# Substitutions in a nanobody against a Pseudomonas immunity protein

The target is an immunity protein from Pseudomonas: MNSIYEIVTNEKPIDVILFLIGRTSIDHPKLDRLYSLSGWPHIDNMLLIELIESMRLSGLIASENGRYVKGPNWKAPQFMLEKKYTL

The starting nanobody, numbered sequentially along its chain: QLQLVETGGGLVKPGGSLRLSCVVSGFISQYALLAWVRQAPGKELEWVSSIIRDYGDAYYEDSVKGRFTISTDNAKNTLYLQMSSLKPEDTAVYYCARILDENFEMSYWGQGTQVTVSS

Computed backbone of the complex, before any changes:
């Protein structure tokens, strides 16, 4: 009974991105919209863009056809391993 | 402007240890990707290890996993590479880098520090 907006609000941005990409591919407009509708907790859009690029260059995520997908070094964030949320 | 200065290189016997330091001066984002990259004589640059600042999880090239540890001291703007169980094939110039691209063409680099592992 948890929402994606609870996760965006409660968790560190890097872990939110790992979680979202673990479920499906996502493009930047949708990621921006999730954060804007959540009131930009923990991060602003300039830092989000930089974090995404650092994650891509480190292999945590990759870009395919304008979307972010799992990279070769992708790993589940701890809150997924703990099954903290029920969606 | 952003400057990176490496120290800590030297001559060490196989099986020995060294700790490299990289002092970063200038502004660096809390999510910056920092890395150690090395170049052995006559070879291409080889990524060794990286860490996203403030996140803290580290990534390693397969040949150094379990032997090298990357870390940061964000209060001192310093990146470290602890190297142990050193092998002759670890001989290289080691560079600290702020990584901005896959090709290292737009990235910031230090001057490098020589590590030599020899019997």
């Amino acid at each position: 009974m948890n929402s994606i907006y609870e996760i965006v609000t409660n968790e560190k941005p890097i872990d939110v991105i790992l979680f979202l990409i673990g479920r499906t591919s996502i493009d930047h407009p949708k990621l921006d919209r999730l954060y804007s509708l959540s009131g930009w907790p923990h991060i602003d859009n300039m830092l989000l863009i930089e974090l995404i690029e650092s994650m891509r260059l480190s292999g945590l995520i990759a870009s395919e056809n304008g979307r972010y997908v799992k990279g070769p070094n992708w790993k589940a964030p701890q809150f997924m391993l703990e099954k903290k949320y029920t969606l | 402007q952003l400057q990176l200065v490496e120290t800590g290189g030297g001559l060490v016997k196989p099986g020995g240890s060294l700790r490299l330091s990289c002092v970063v001066s200038g502004f660096i984002s809390q999510y910056a990707l920092l890395a150690w990259v090395r170049q052995a004589p006559g070879k291409e640059l080889e990524w060794v290890s990286s860490i996203i600042r403030d996140y803290g999880d580290a990534y390693y090239e397969d040949s150094v996993k379990g032997r090298f540890t990357i870390s940061t001291d964000n209060a001192k703007n310093t990146l470290y590479l602890q190297m142990s169980s050193l092998k002759p094939e670890d001989t290289a110039v080691y560079y600290c880098a702020r990584i901005l691209d896959e090709n290292f063409e737009m990235s910031y680099w230090g001057q490098g520090t020589q590590v030599t592992v020899s019997s």

All structures and binding outcomes here are computed predictions, not measurements.

## Y55→W + A58→G

With Y55→W + A58→G in CDR2, predicted binding is enhanced. Binder Y55 rests against target I14. The larger tryptophan keeps that contact, reaches target L18, L60 and K75, and hydrogen-bonds to D15. Binder position 58 makes no steady contact as either alanine or glycine. The indole's broader coverage plausibly helps, but the two substitutions are not tested separately. Both carry forward into the parent, the best design so far.

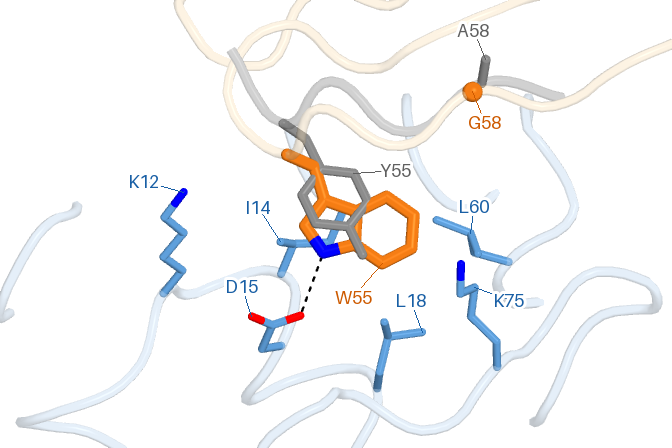
Y55→W + A58→G near target I14, D15, L18, L60 and K75, with old side chains gray, new ones orange and target residues blue. Dashes in these pictures mark polar contacts in a single prediction; a bond that most other predictions lack is treated as absent in the text.

## L33→N + I52→V

Versus the parent, L33→N + I52→V is predicted to bind far worse. In the parent, CDR1 residue L33 lies against target S54, L57 and S58, while CDR2 residue I52 meets target S54 and M55. The mutant cannot be placed reliably on the target. Making one side chain polar and shortening the other may undermine packing on this helix, though their shares are unknown.

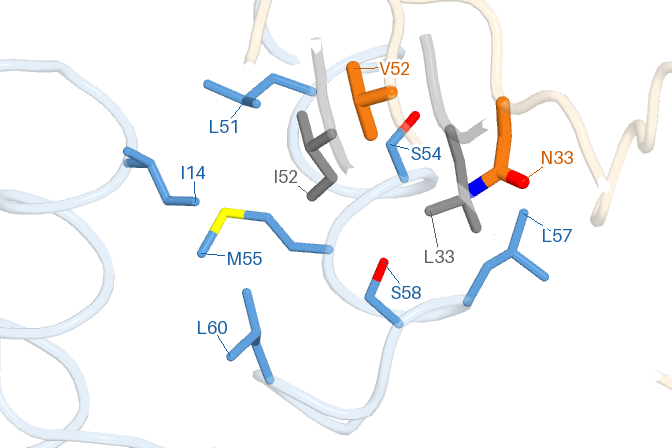
L33→N + I52→V beside target S54, M55, L57 and S58.

## Y31→A + A32→V

With Y31→A + A32→V in CDR1, the binder is expected to underperform the parent. Binder Y31 covers target I43, L47 and L51. Alanine touches target E50 and L51 and retains the backbone hydrogen bond to S54, while binder position 32 stays marginal.

Elsewhere, binder W55 trades target D15 and L18 for K12, P13 and L51, and binder L33 loses target S58. Either substitution could drive this rearrangement.

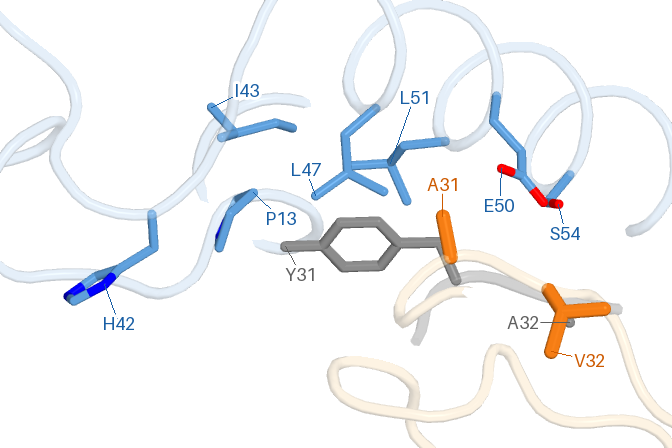
Y31→A + A32→V near target I43, L47, E50, L51 and S54.

## Y31→L

The predicted consequence of Y31→L is greatly weakened binding. Leucine might seem suited to the hydrophobic target residues I43, L47 and L51 that tyrosine covers, yet no dependable binding mode emerges. Hydrophobicity alone is apparently insufficient, perhaps because a branched side chain fits poorly where a flat ring sits.

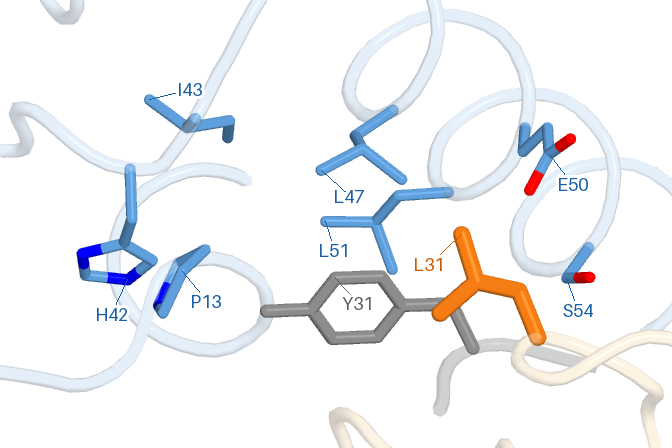
Y31→L beside target I43, L47 and L51.

## S29→R

In the presence of S29→R, modelled binding is diminished. This CDR1 serine hydrogen-bonds to target E50, whereas arginine lies against E50 and forms a salt bridge. These contacts do not explain the decline. Possibly the cost of desolvating and ordering a long, charged side chain exceeds what the ion pair returns.

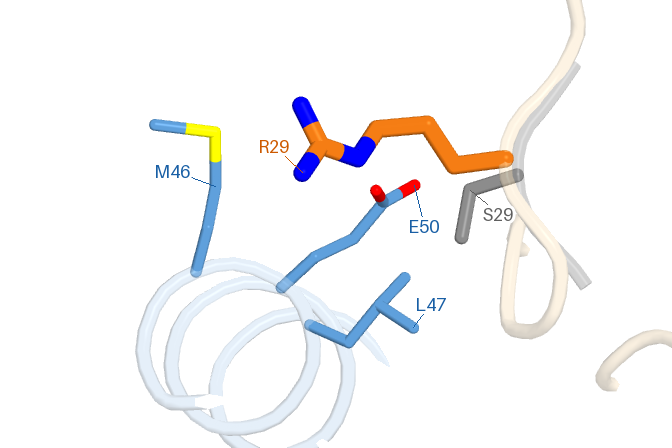
S29→R with target M46, L47 and E50.

## S29→E + Y31→I

Compared with the parent, S29→E + Y31→I is computed to bind much worse. The parent's hydrogen bond to target E50 and its packing against I43, L47 and L51 cannot be traced in the mutant, whose placement is uncertain. Glutamate may repel target E50, and branched isoleucine may share leucine's difficulty. Either could suffice.

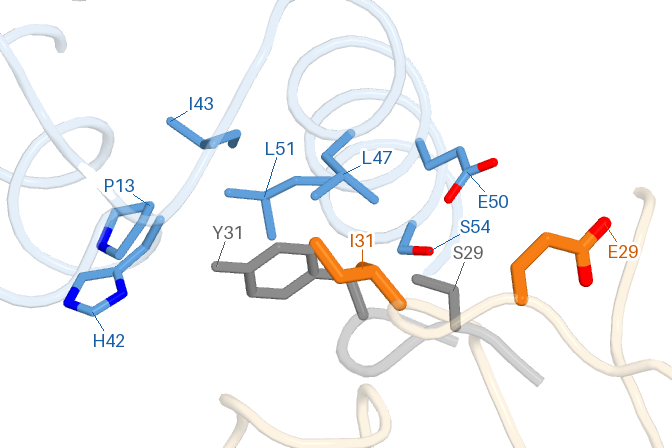
S29→E + Y31→I near target I43, L47, E50 and L51.

## I99→V

Carrying I99→V, the binder is predicted to perform about like the parent. Both side chains only graze target L57, so removing a methyl group at this CDR3 position probably changes little at the interface. The parent keeps I99.

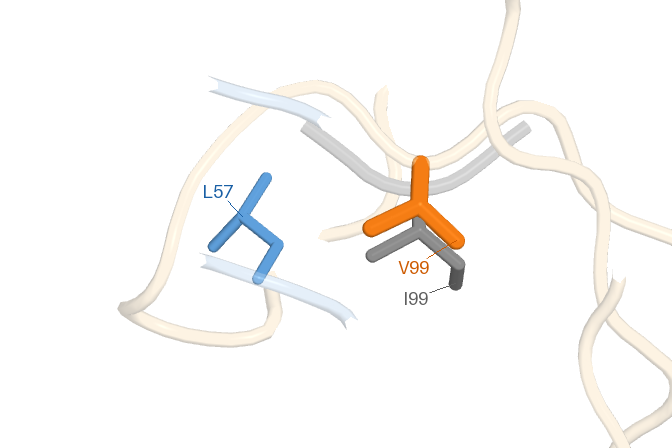
I99→V beside target L57.

## Y59→M

Y59→M results in stronger predicted binding. In the parent, this CDR2 tyrosine contacts target L60 and N73, while methionine settles against target S58 and L60. A flexible, nonpolar chain may follow the surface at the helix end better than a rigid ring. This mutant becomes the parent.

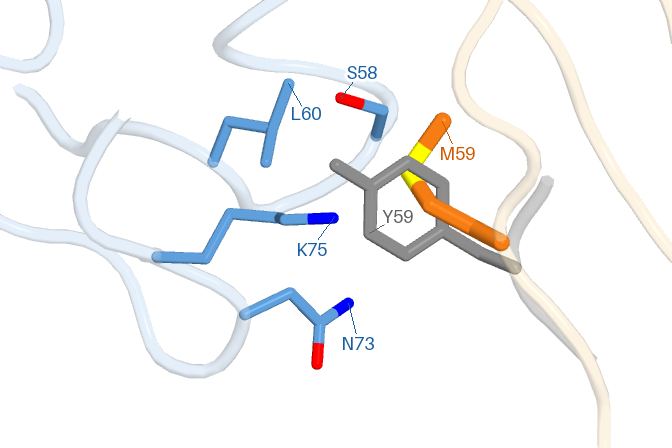
Y59→M among target S58, L60, N73 and K75.

## Q30→W + Y31→F

With Q30→W + Y31→F in CDR1, computed binding is diminished. Binder Q30 skims target H42 and L47, and tryptophan finds no steady partner. Phenylalanine preserves the tyrosine's contacts and adds target P13, so lost packing offers little explanation. The cost could lie in the bulky tryptophan, the missing hydroxyl or both.

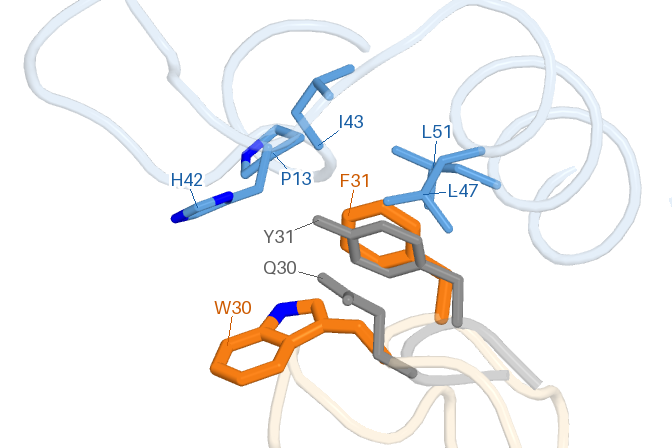
Q30→W + Y31→F near target P13, H42, I43, L47 and L51.

## Y31→A

Versus the parent, Y31→A alone is predicted to bind about equally well. Alanine gives up target I43 and L47, touches E50 and L51, and keeps the backbone hydrogen bond to S54. Binder I52 shifts from target I14 to L51, binder W55 gains target K12 and P13 but loses its bond to D15, and binder L33 leaves target S58.

The ring thus appears dispensable, perhaps because neighbors repack around a small residue. This casts suspicion on A32→V in the earlier pair, although that parent differs at position 59. Y31 is retained.

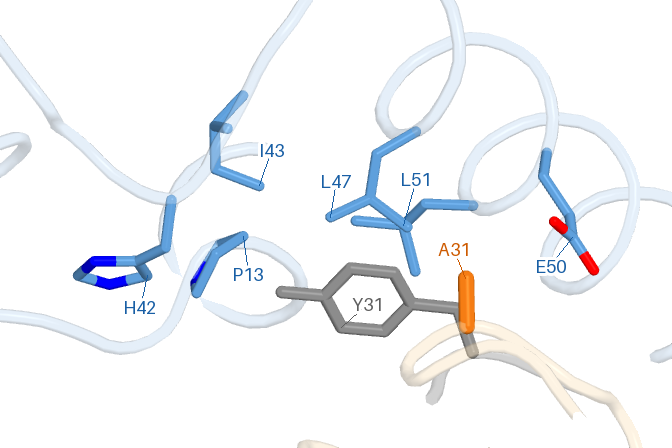
Y31→A with target I43, L47, E50 and L51.

## L100→I

With L100→I, the binder's expected performance roughly matches the parent's. This CDR3 position makes only glancing contact with target L57 before and after, which probably leaves little for a change in branching to affect. L100 stays.

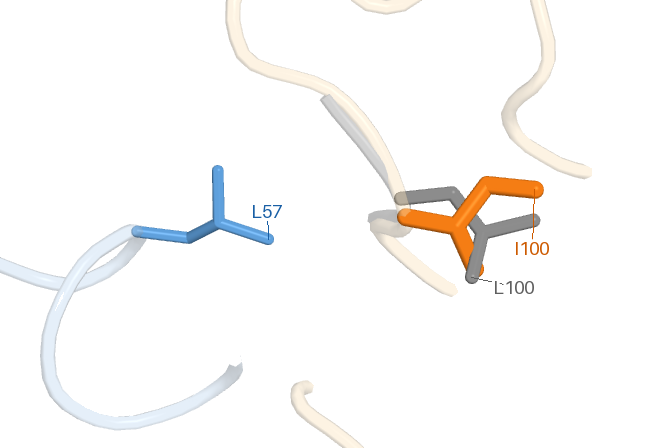
L100→I beside target L57.

## Y31→R

The modelled consequence of Y31→R is severely weakened binding. The mutant has no reliable bound arrangement from which to read contacts. Arginine would bring a long, charged side chain to target I43, L47 and L51, the tyrosine's nonpolar partners, which offer nothing obvious to offset burying a charge.

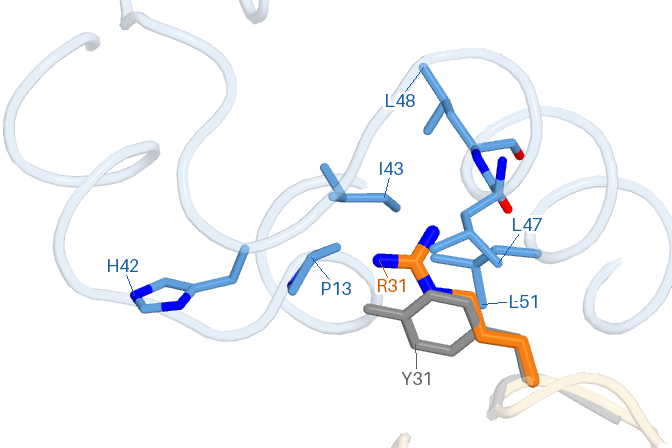
Y31→R, laid onto the parent's pose, near target I43, L47 and L51.

## I52→E + D54→T

In the presence of I52→E + D54→T, predicted binding falls sharply. In the parent's CDR2, I52 nestles against target I14, S54 and M55, while binder D54 only brushes target K12. The mutant's position on the target is unresolved. A carboxylate in largely nonpolar surroundings is the likelier cause, but the threonine cannot be excluded.

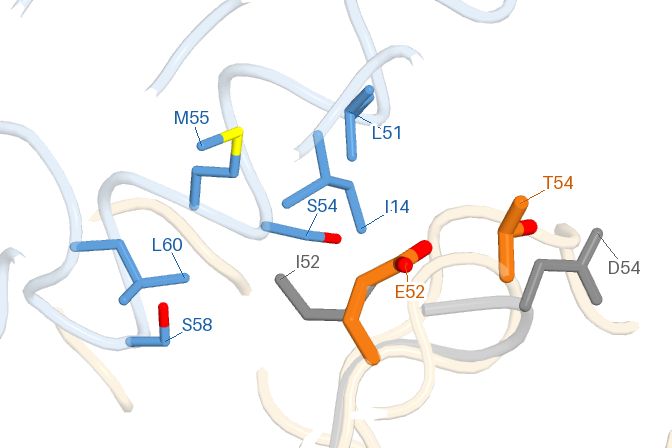
I52→E + D54→T, laid onto the parent's pose, near target I14, L51, S54 and M55.

## M59→L

Relative to the parent, M59→L is predicted to bind better. Leucine keeps methionine's contacts with target S58 and L60 and adds N73, uniting the partners of both earlier side chains. The gain comes even though binder W55 loses target L18 and its hydrogen bond to D15. Leucine may fit more snugly while having less flexibility to surrender on binding. This mutant becomes the parent.

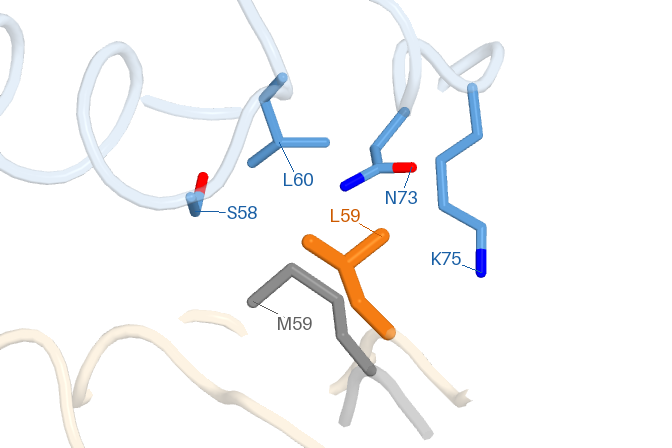
M59→L among target S58, L60, N73 and K75.

## L33→D

Bearing L33→D, the binder is computed to underperform the parent. Aspartate hydrogen-bonds to target S58 but forfeits leucine's packing against S54, L57 and S58. Binder Y31 also loses target I43, and binder E102 loses target L57. The new polar bond seems a poor exchange for nonpolar coverage of the helix.

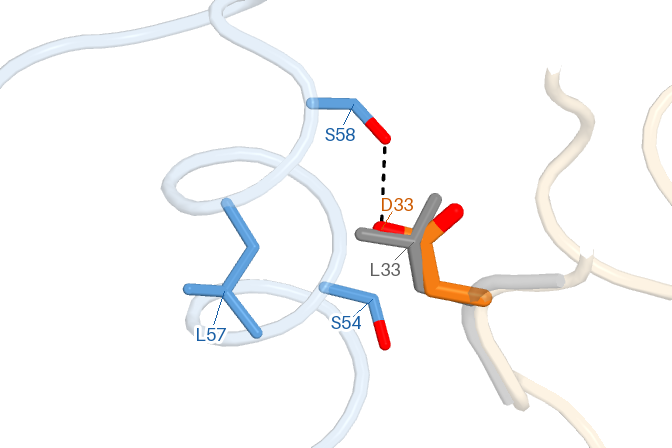
L33→D beside target S54, L57 and S58.

## D57→W

D57→W leads to weaker predicted binding. This CDR2 aspartate forms a salt bridge with target K75, whereas tryptophan makes no lasting contact. The backbone hydrogen bond from binder G58 to target K75 also disappears. Binder W55 regains its bond to target D15, apparently too little to compensate for the looser hold on the lysine.

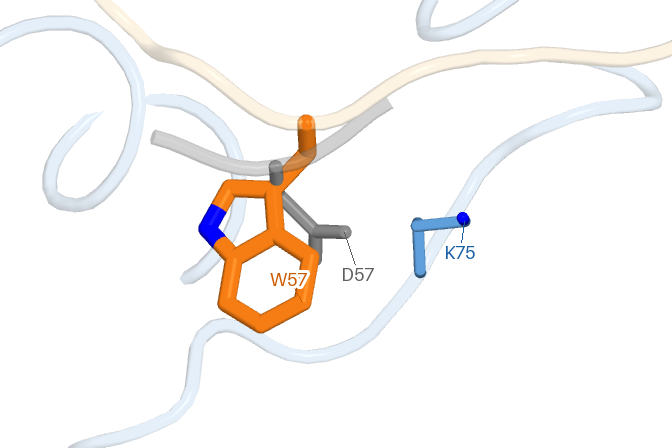
D57→W beside target K75.

## I52→M + D101→M

With I52→M + D101→M, modelled binding is greatly diminished. Methionine at binder position 52 keeps target I14, S54 and M55 but loses L51. CDR3 position 101 remains at the fringe of target L57, and binder W55 recovers its bond to target D15. These modest changes do not account for so large a drop, and neither substitution can be singled out.

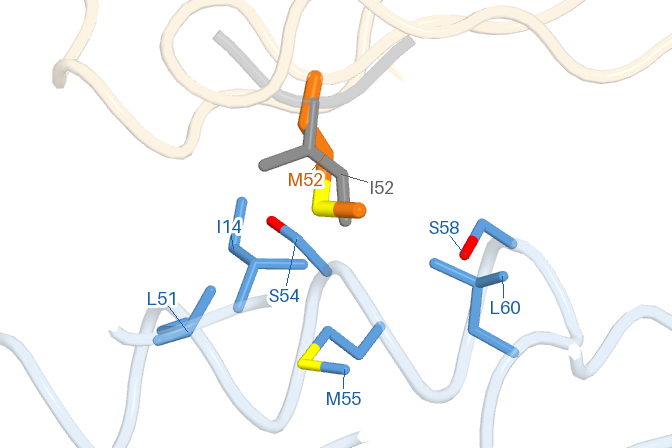
I52→M among target I14, L51, S54 and M55.

## E102→D

Versus the parent, E102→D is expected to bind about equally well. The shorter CDR3 side chain retains the salt bridge to target R56 but no longer lies against L57, suggesting that this packing contributes little. The parent keeps E102.

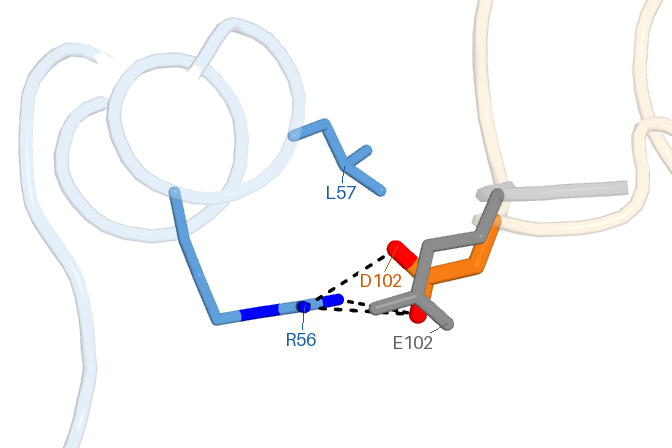
E102→D with target R56 and L57.

## Y55→W + A58→G + Y59→L

The best design overall combines these three CDR2 substitutions. It is predicted to bind far better than the starting nanobody, and its interface is modelled with confidence.

Its sequence is: QLQLVETGGGLVKPGGSLRLSCVVSGFISQYALLAWVRQAPGKELEWVSSIIRDWGDGLYEDSVKGRFTISTDNAKNTLYLQMSSLKPEDTAVYYCARILDENFEMSYWGQGTQVTVSS

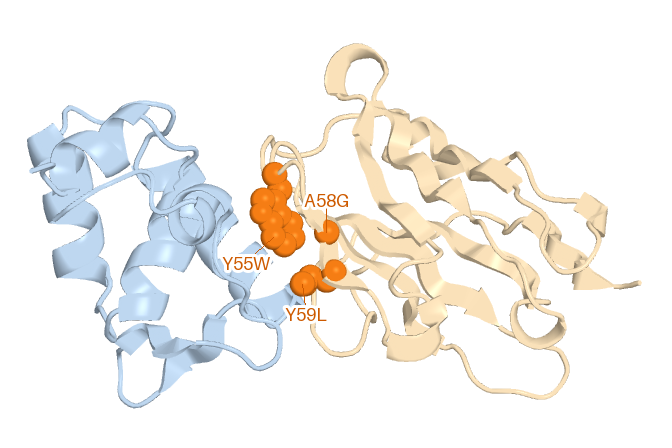
The whole final complex, with the target pale blue, the binder pale orange and Y55→W + A58→G + Y59→L as orange spheres.

## What this target wants from a binder

The predictions favor a nonpolar center. Binder L33 covers target S54, L57 and S58, and binder I52 meets target I14, L51, S54 and M55. Every mutant altering either fares worse, although I52 is never changed alone. At binder position 59, leucine is preferred to methionine, and methionine to tyrosine. W55 and G58 are favored as a pair, with the large ring against target I14, L60 and K75 and the glycine backbone bonded to K75.

Around this center, the predictions favor small, polar S29 facing target E50 and acidic D57 facing target K75. Either acid serves at binder position 102, opposite target R56, and the backbones of binder D54 and W55 engage target K12. Binder position 31 accepts tyrosine or alanine, both keeping a backbone bond to target S54.

The predictions argue against leucine or arginine at binder position 31, charge in the nonpolar center, arginine at 29 and tryptophan at 57. Conservative substitutions at the peripheral positions 99 and 100 offer no clear predicted gain.